Side-chain replacements in a minibinder against a bacterial DUF2442 protein

The target is a bacterial DUF2442 domain-containing protein, or possibly one domain of it.

Target sequence: MRTHKVLNITNTKLLDGYRIALSFDDGHQQIVDFTPFLSSSHHPCVRAYLDPSLFAQFDLRHGELVWGDFDLCFPIMDLYNNTLLHDGERLAVA

Starting binder sequence: SNMKKFKLELEVDGFYFEIEGETKFEVYQKAYKEIDEAIKEYGLSIEEFQYELREHMKELKPFN

A model of the two together, with the target as the first chain:
Amino acid sequence: MRTHKVLNITNTKLLDGYRIALSFDDGHQQIVDFTPFLSSSHHPCVRAYLDPSLFAQFDLRHGELVWGDFDLCFPIMDLYNNTLLHDGERLAVA
Amino acid sequence: SNMKKFKLELEVDGFYFEIEGETKFEVYQKAYKEIDEAIKEYGLSIEEFQYELREHMKELKPFN
């Protein structure tokens, strides 16, 4: 008997700006504003998603919120808890 | 210039992964990029990978 829990995002909806509404398979819902994350990044690969048309091209793959071929994605619990930015941490994308 | 680094080590279905990044987000992204070939070419279980990845991310701490 498998005892682990695999949390999945089951629905996404683009809102205004850089906000996305997320539904999780345990019934939890969250709205995440990606503006602070995107605007604070020093990496051009991340900052490219400040282009609204590029930002809008997200997808659900394997229960993950993804842009491109996993070119941008986020730990699922940080989306769940809306904790993308931690003190002193910044995203670095190669 | 002195940025913390994260190191992720996991083994899934006999495949060993060692991933480093400046942030936990980079580690997460790199994990999916690296495993994508194993999923597509060798049939690695995405569910087992996701379970192990997410469990290790809960305990992920920066190293010096």

All structures here are modelled, and every effect on binding is a prediction drawn from them rather than a measurement.

The first round makes Asp36→Glu in the binder's first helix, where the aspartate lies near the like charge of target Asp69. In this variant, the predicted bond with the target is far weaker than in the starting design. No reliable complex emerges, perhaps because the longer side chain brings the two acids closer. The starting sequence remains the working design.

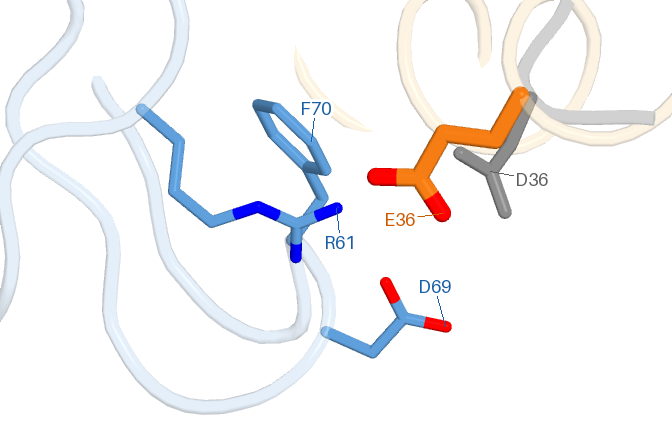
Asp36→Glu is overlaid on the earlier pose near target Arg61, Asp69 and Phe70, with the old side chain gray, the new one orange and target residues blue. The close-ups each come from a single predicted structure, whose polar contacts are dashed; the discussion ignores those that don't recur across predictions.

Round two combines Phe25→Tyr/Tyr32→His/Tyr51→Arg. On the first helix, Phe25 rests against target Phe37, Phe74, Pro75, Asp78 and Leu84, while Tyr32 hydrogen-bonds to target Glu64 and lies against Phe70. On the second, Tyr51 meets target His4. With these replacements in place, predicted binding falls steeply. The binder finds no dependable position. Added polarity at packing sites may be responsible, but the three effects cannot be separated.

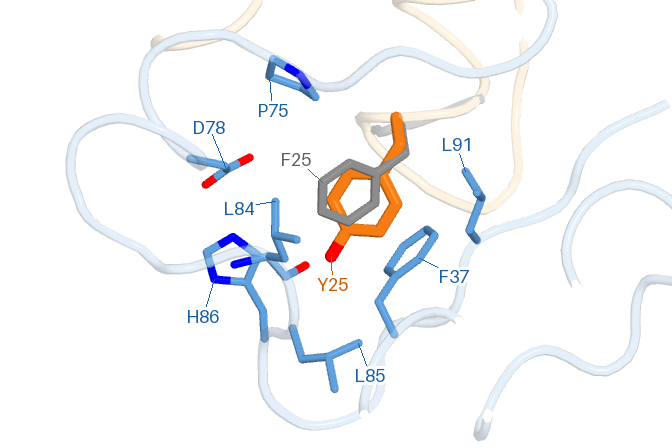
Phe25→Tyr is overlaid on the earlier pose among target Phe37, Pro75, Asp78 and Leu84.

Round three makes Tyr32→Gly, removing the ring that meets target Glu64 and Phe70. The variant shows a large loss of predicted affinity and cannot be placed with confidence. Glycine offers no side chain to cover that surface and tends to loosen a helix, either of which could explain the loss.

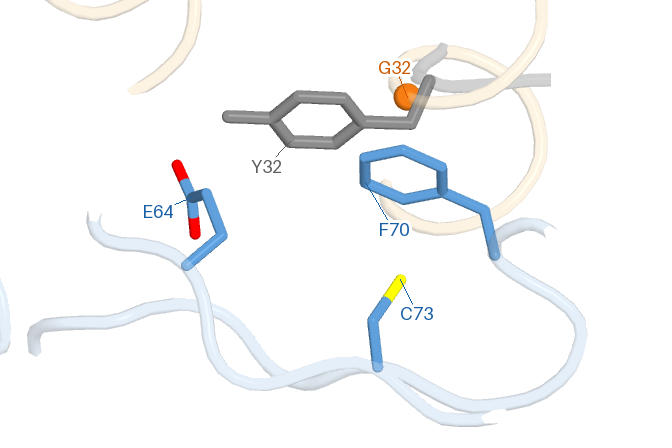
Tyr32→Gly is shown with target Glu64, Phe70 and Cys73.

Round four introduces Phe25→Trp/Tyr32→Met/Ser45→Glu. Phe25 occupies the patch around target Phe37 and Phe74, Tyr32 spans target Glu64 and Phe70, and Ser45, in a binder loop, has no lasting partner. Once these replacements are made, the modelled interaction is greatly strengthened, and the variant becomes the working design.

The binder shifts on the target. Trp25 lies against target Phe37, Val46, Leu72 and Phe74 and hydrogen-bonds to the Cys73 backbone. Met32 covers target Glu64, Phe70 and Cys73, and Glu45 forms a salt bridge with target Arg2. Binder Asp36, Lys40 and Gln50 gain contacts with target Phe70, Asp69 and Glu64, respectively, while binder Lys24 loses its bridge to target Asp78 and binder Tyr28 its packing on target Glu64. Better nonpolar fit and new charge pairs plausibly contribute, but no single replacement can take the credit.

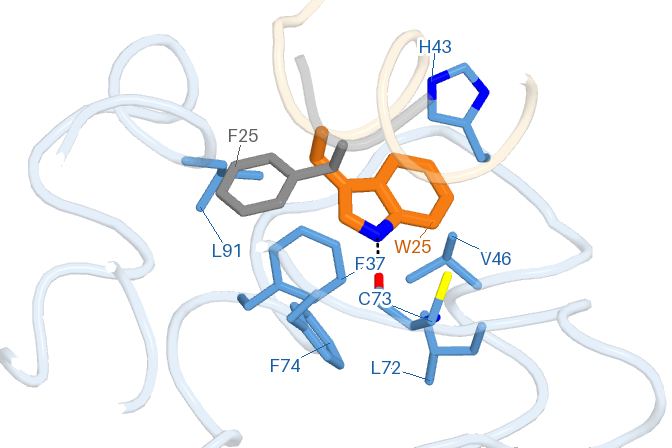
Phe25→Trp is shown among target Phe37, Val46, Leu72, Cys73 and Phe74.

Round five makes Trp25→Phe/Gln29→Asn/Arg54→Trp. Trp25 fills the nonpolar patch, and Gln29, a turn along the helix, hydrogen-bonds to the backbone of target Phe70. Arg54, on the second helix, bonds to the target's Leu7 backbone, pairs with Glu64 and rests on Ile76. In this variant, the predicted bond is far weaker than in the working design. No credible arrangement is found. Asparagine may fall short of its partner, and tryptophan cannot supply arginine's charge.

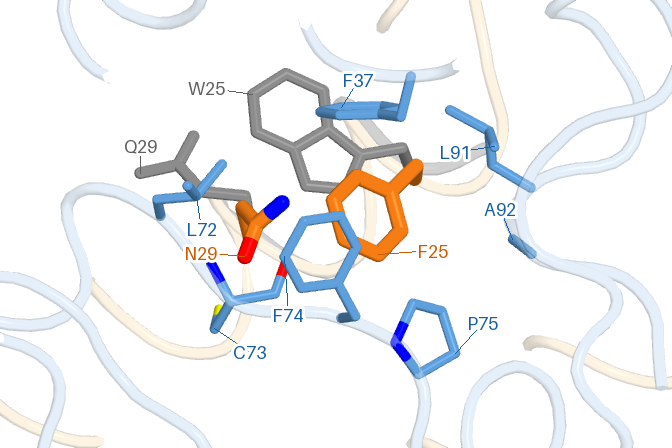
Trp25→Phe/Gln29→Asn is overlaid on the earlier pose near target Phe37, Leu72, Cys73 and Phe74.

Round six makes Glu47→Ala on the second helix, where the glutamate leans on target Thr3. With alanine in place, predicted binding drops sharply. The complex becomes uncertain, an effect that this one modest contact does not explain.

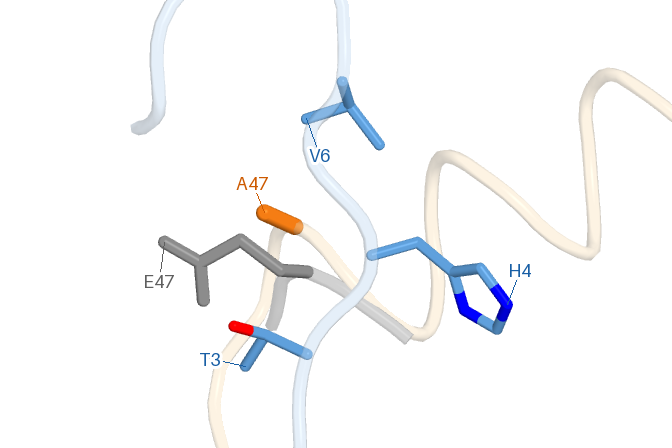
Glu47→Ala is overlaid on the earlier pose beside target Thr3, His4 and Val6.

Round seven makes Lys33→Arg on the first helix. The lysine hydrogen-bonds to the backbone of target Asp69 and pairs with Asp71. The variant shows a loss of predicted affinity. Arginine keeps both interactions, so the local contacts give no reason for it. Farther away, binder Tyr51 gains target Val6, while binder Glu48 loses its hydrogen bond to target His4.

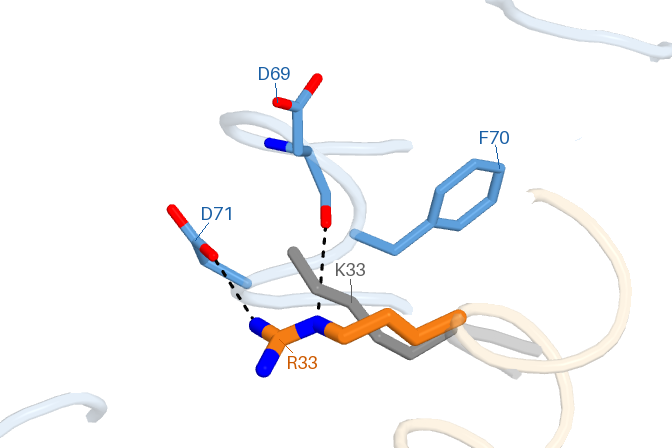
Lys33→Arg is shown with target Asp69, Phe70 and Asp71.

Round eight makes Tyr51→Ser, replacing the ring that lies against target His4. Once this is done, the modelled interaction is severely undermined. Serine only grazes target Val6, and although binder Arg54 now rests on that valine, the bond from binder Glu48 to target His4 disappears. The ring probably supplies a broad contact that a small polar group cannot.

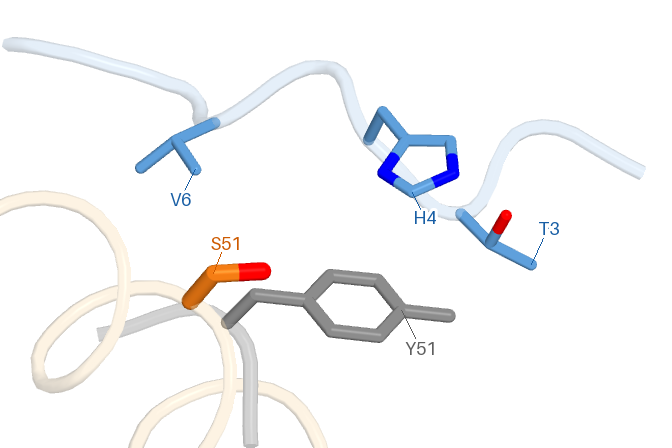
Tyr51→Ser is shown with target Thr3, His4 and Val6.

Round nine makes Thr23→Ala in a binder loop that just brushes target Gly88. In this variant, the predicted bond is stronger than in the working design, and the replacement is carried forward. Alanine has no persistent partner. Instead, binder Tyr28 regains its packing on target Glu64, binder Gln29 meets target Leu72, and binder Asp36 hydrogen-bonds to target His62. Binder Trp25 gives up its contacts with target Cys73 and Phe74. The benefit appears indirect, perhaps from a resettling of the adjoining helix.

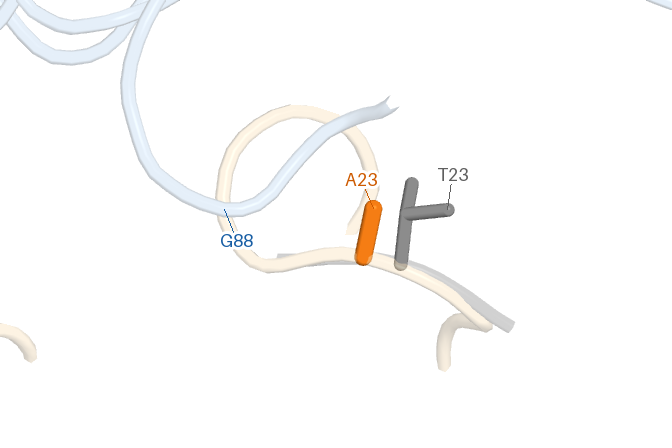
Thr23→Ala is shown near target Gly88.

Round ten makes Glu47→Phe, where the glutamate now only skims target Val6. With phenylalanine in place, predicted binding falls. The ring lies against target His4 and Val6, but binder Glu48 loses its bond to His4, and the new contacts of binder Gln29 and Asp36 vanish. The added packing apparently does not repay these losses.

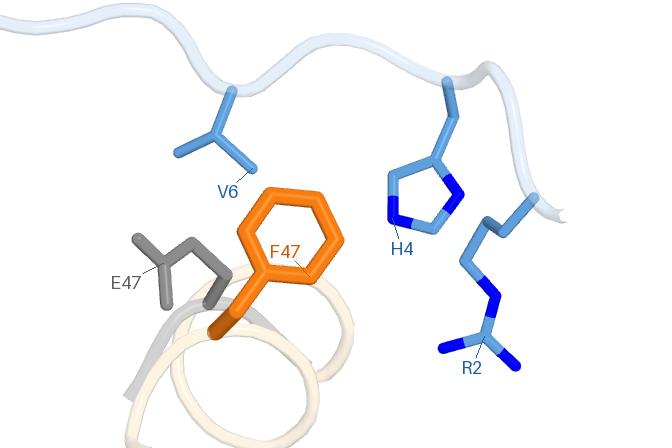
Glu47→Phe is shown with target Arg2, His4 and Val6.

Round eleven makes Trp25→Phe alone, where the indole now rests on target Phe37, Val46 and Pro75. The variant is roughly at parity in predicted affinity, and the working design keeps tryptophan. Phenylalanine contacts target Phe37, Val46, Leu72, Phe74 and Leu91, and binder Lys33 gains a salt bridge to target Asp69. Either ring seems adequate, which suggests that the loss in round five arose mainly at position 29 or 54.

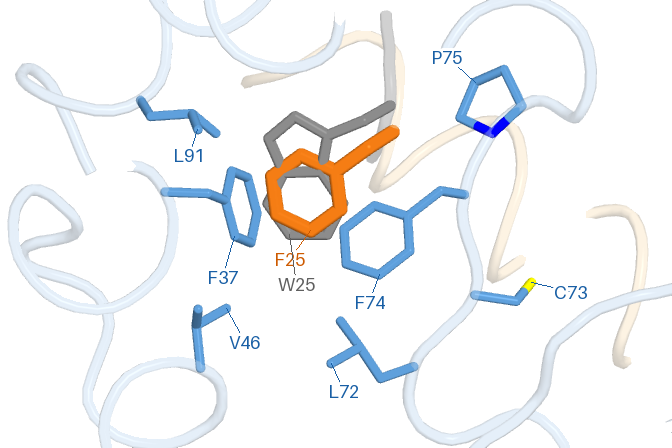
Trp25→Phe is shown among target Phe37, Val46, Leu72, Phe74 and Leu91.

Round twelve combines Gln29→Asn/Lys40→Ala/Glu48→Asp. Gln29 bonds to the target's Phe70 backbone and lies along Asp71, Leu72 and Cys73. Lys40, on the first helix, pairs with target Asp69 near the like charge of Arg61. Glu48, on the second, hydrogen-bonds to target Thr3 and His4. Once these replacements are made, the modelled interaction is badly undermined. The binder moves, Asn29 touches only target Phe70, and Ala40 and Asp48 have no stable partners. Binder Lys33 and Asp36 also lose hydrogen bonds. The shorter side chains probably lack the necessary reach.

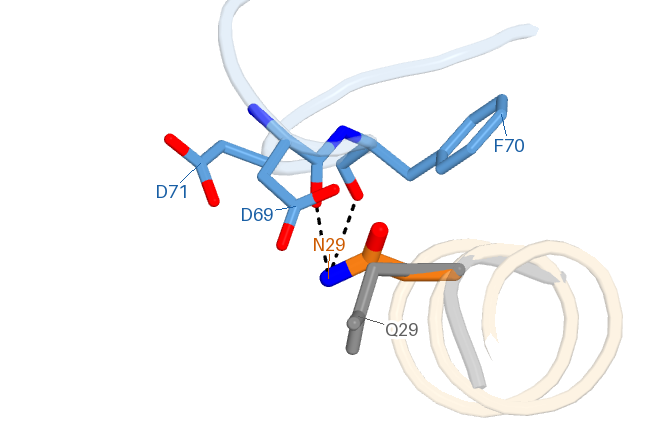
Gln29→Asn is shown near target Asp69, Phe70 and Asp71, with the earlier binder overlaid on the new pose.

Round thirteen makes Lys33→Glu/Tyr51→Asn/Arg54→Lys. Lys33 engages target Asp69, Phe70 and Asp71, Tyr51 covers target His4, and Arg54 links target Leu7, Glu64 and Ile76. In this variant, the predicted bond is far weaker. No trustworthy complex forms. Each replacement is a possible cause: glutamate would face two acids, asparagine has no ring, and lysine lacks arginine's branched array of hydrogen-bond donors.

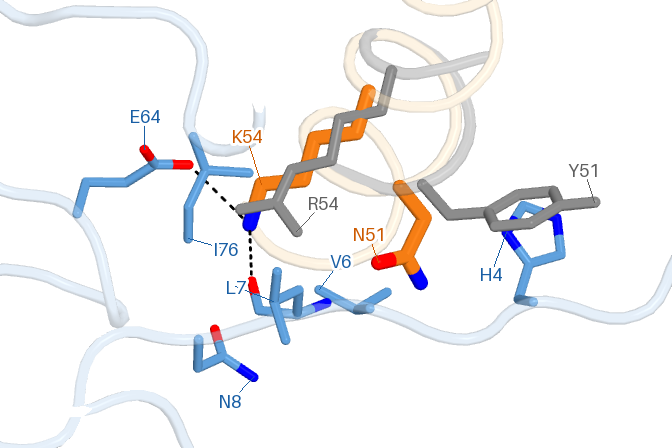
Tyr51→Asn/Arg54→Lys is shown with target His4, Leu7, Glu64 and Ile76.

Round fourteen makes Lys33→Val, replacing the side chain that binds the target's Asp69 backbone and Asp71 and rests on Phe70. With valine in place, predicted binding stays about level, and the working design is unchanged. Valine retains only the Phe70 contact, while binder Gln29 loses target Leu72 and binder Lys40 its bridge to target Asp69. Positive charge at position 33 therefore seems dispensable.

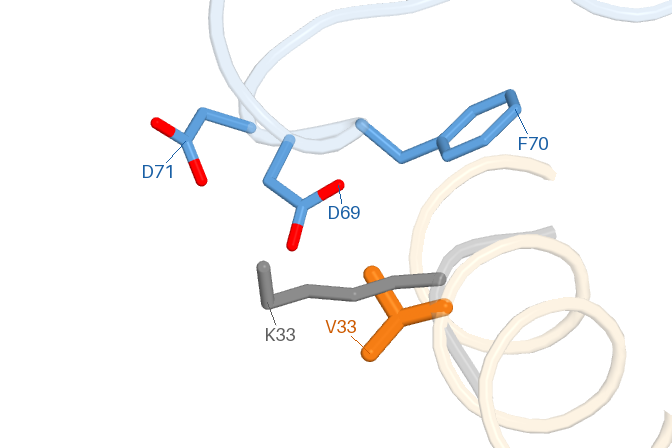
Lys33→Val is shown with target Asp69, Phe70 and Asp71.

Round fifteen introduces Glu26→Asp/Gln29→Glu/Glu48→Ala. Glu26, on the first helix, lightly contacts target His43, Gln29 binds the target loop from Phe70 to Cys73, and Glu48 holds target Thr3 and His4. The variant shows a large loss of predicted affinity. Asp26 and Ala48 make no regular contact, and Glu29 meets only target Cys73, bonding to its backbone. Binder Glu22 gains a bond to target His43, but binder Met32 and Lys40 each lose a partner. Losing the glutamine's hydrogen-bond donor and the bonds at position 48 may both matter.

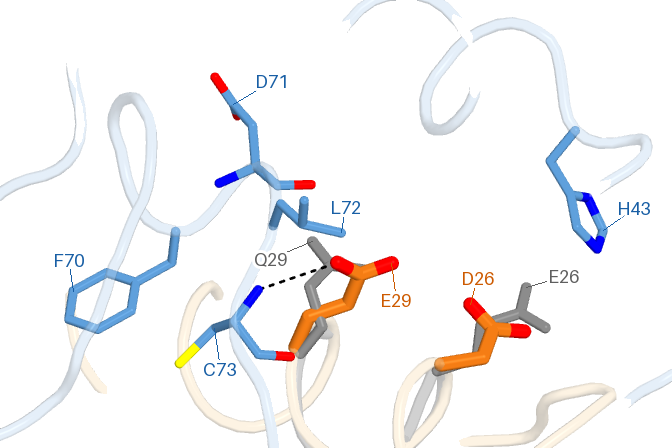
Glu26→Asp/Gln29→Glu is shown with target His43, Phe70, Asp71 and Cys73.

Round sixteen makes Lys40→Asp/Glu48→Tyr/Gln50→Ser. Lys40 pairs with target Asp69, and Glu48 bonds to target Thr3 and His4. Gln50, on the second helix, rests on target Val6 and hydrogen-bonds to Glu64 and the His62 backbone. Once these replacements are made, the modelled interaction is heavily undermined. The binder's placement is unresolved. Aspartate could repel target Asp69, and serine is probably too short to span glutamine's partners.

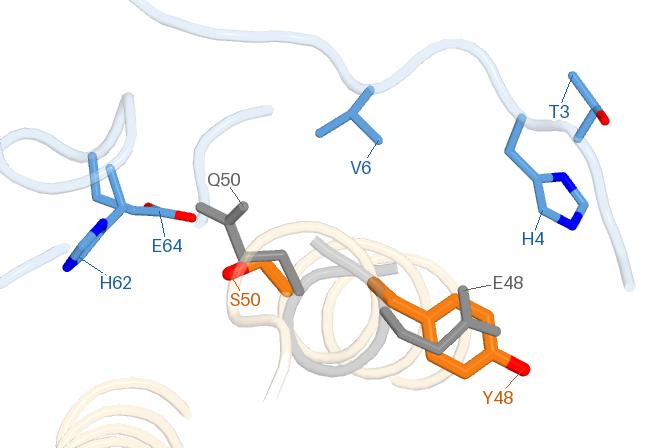
Glu48→Tyr/Gln50→Ser is shown with target Thr3, His4, Val6, His62 and Glu64.

Round seventeen makes Glu47→Asp/Tyr51→His/Arg54→Met, all on the second helix. The old residues respectively graze target Val6, cover His4, and join Leu7, Glu64 and Ile76. In this variant, the predicted bond is much weaker. No convincing binding mode appears. Methionine cannot reproduce arginine's polar bonds, though either accompanying replacement may also contribute.

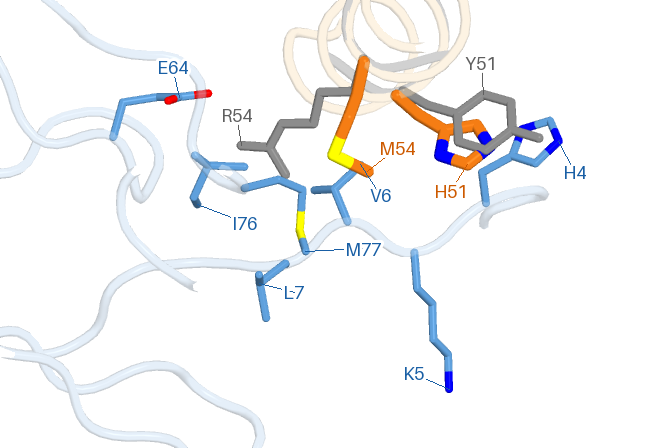
Tyr51→His/Arg54→Met is overlaid on the earlier pose near target His4, Leu7, Glu64 and Ile76.

Round eighteen combines Trp25→Tyr/Lys40→Met/Arg54→His. Trp25 rests on target Phe37, Val46 and Pro75, while Lys40 and Arg54 pair with target Asp69 and Glu64, respectively. With these replacements in place, predicted binding falls a long way. The model settles on no clear complex. A hydroxyl in the nonpolar patch and the removal of two positive charges are plausible causes that cannot be told apart.

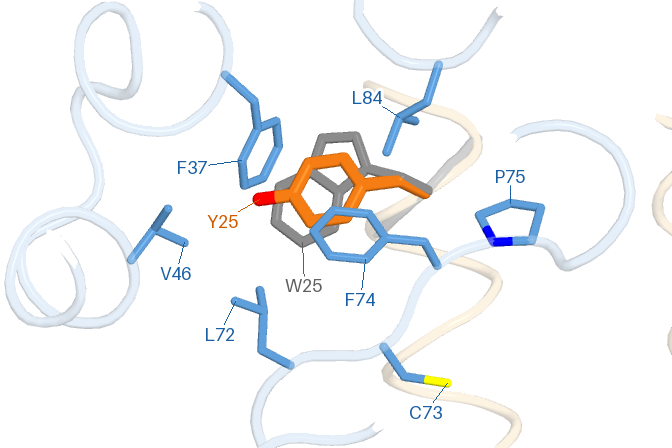
Trp25→Tyr is overlaid on the earlier pose among target Phe37, Val46, Phe74 and Pro75.

The best design overall is that of round nine, which carries Thr23→Ala/Phe25→Trp/Tyr32→Met/Ser45→Glu. Its interface is modelled with confidence, and it is predicted to bind far better than the starting design.

Final binder sequence: SNMKKFKLELEVDGFYFEIEGEAKWEVYQKAMKEIDEAIKEYGLEIEEFQYELREHMKELKPFN

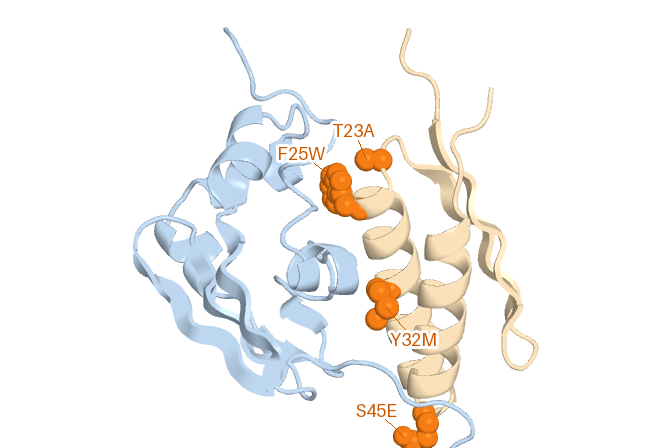
The whole final complex is shown with the target pale blue, the binder pale orange and the side chains that differ from the start as orange spheres.

The predictions favor a binder that meets this target with two helices. On the first, position 25 suits tryptophan or phenylalanine against target Phe37 and Val46, and Tyr28 joins target Glu64 to the stretch from Cys73 to Pro75. Position 32 suits a substantial side chain, such as methionine, over target Phe70. Gln29 and Lys40 offer long polar groups to the target's acidic loop, while position 36 prefers aspartate, near target Arg61 and His62, to glutamate. Position 33 accepts lysine or valine better than arginine, and alanine is favored over threonine at loop position 23.

On the second helix, the predictions favor Glu47, Glu48 and Tyr51 beside the target's N-terminal segment, and they fall whenever binder Glu48 is seen to lose target His4. Gln50 and Arg54 supply hydrogen bonds to target Glu64 and the target backbone. The changes to avoid are stripping the side chain at 32, 47 or 51 and adding a bulky ring at 47. Tyrosine at 25, an acid at 33 or 40, and replacements at 29, 40, 48, 50 or 54 are also disfavored, though only on the evidence of combined changes.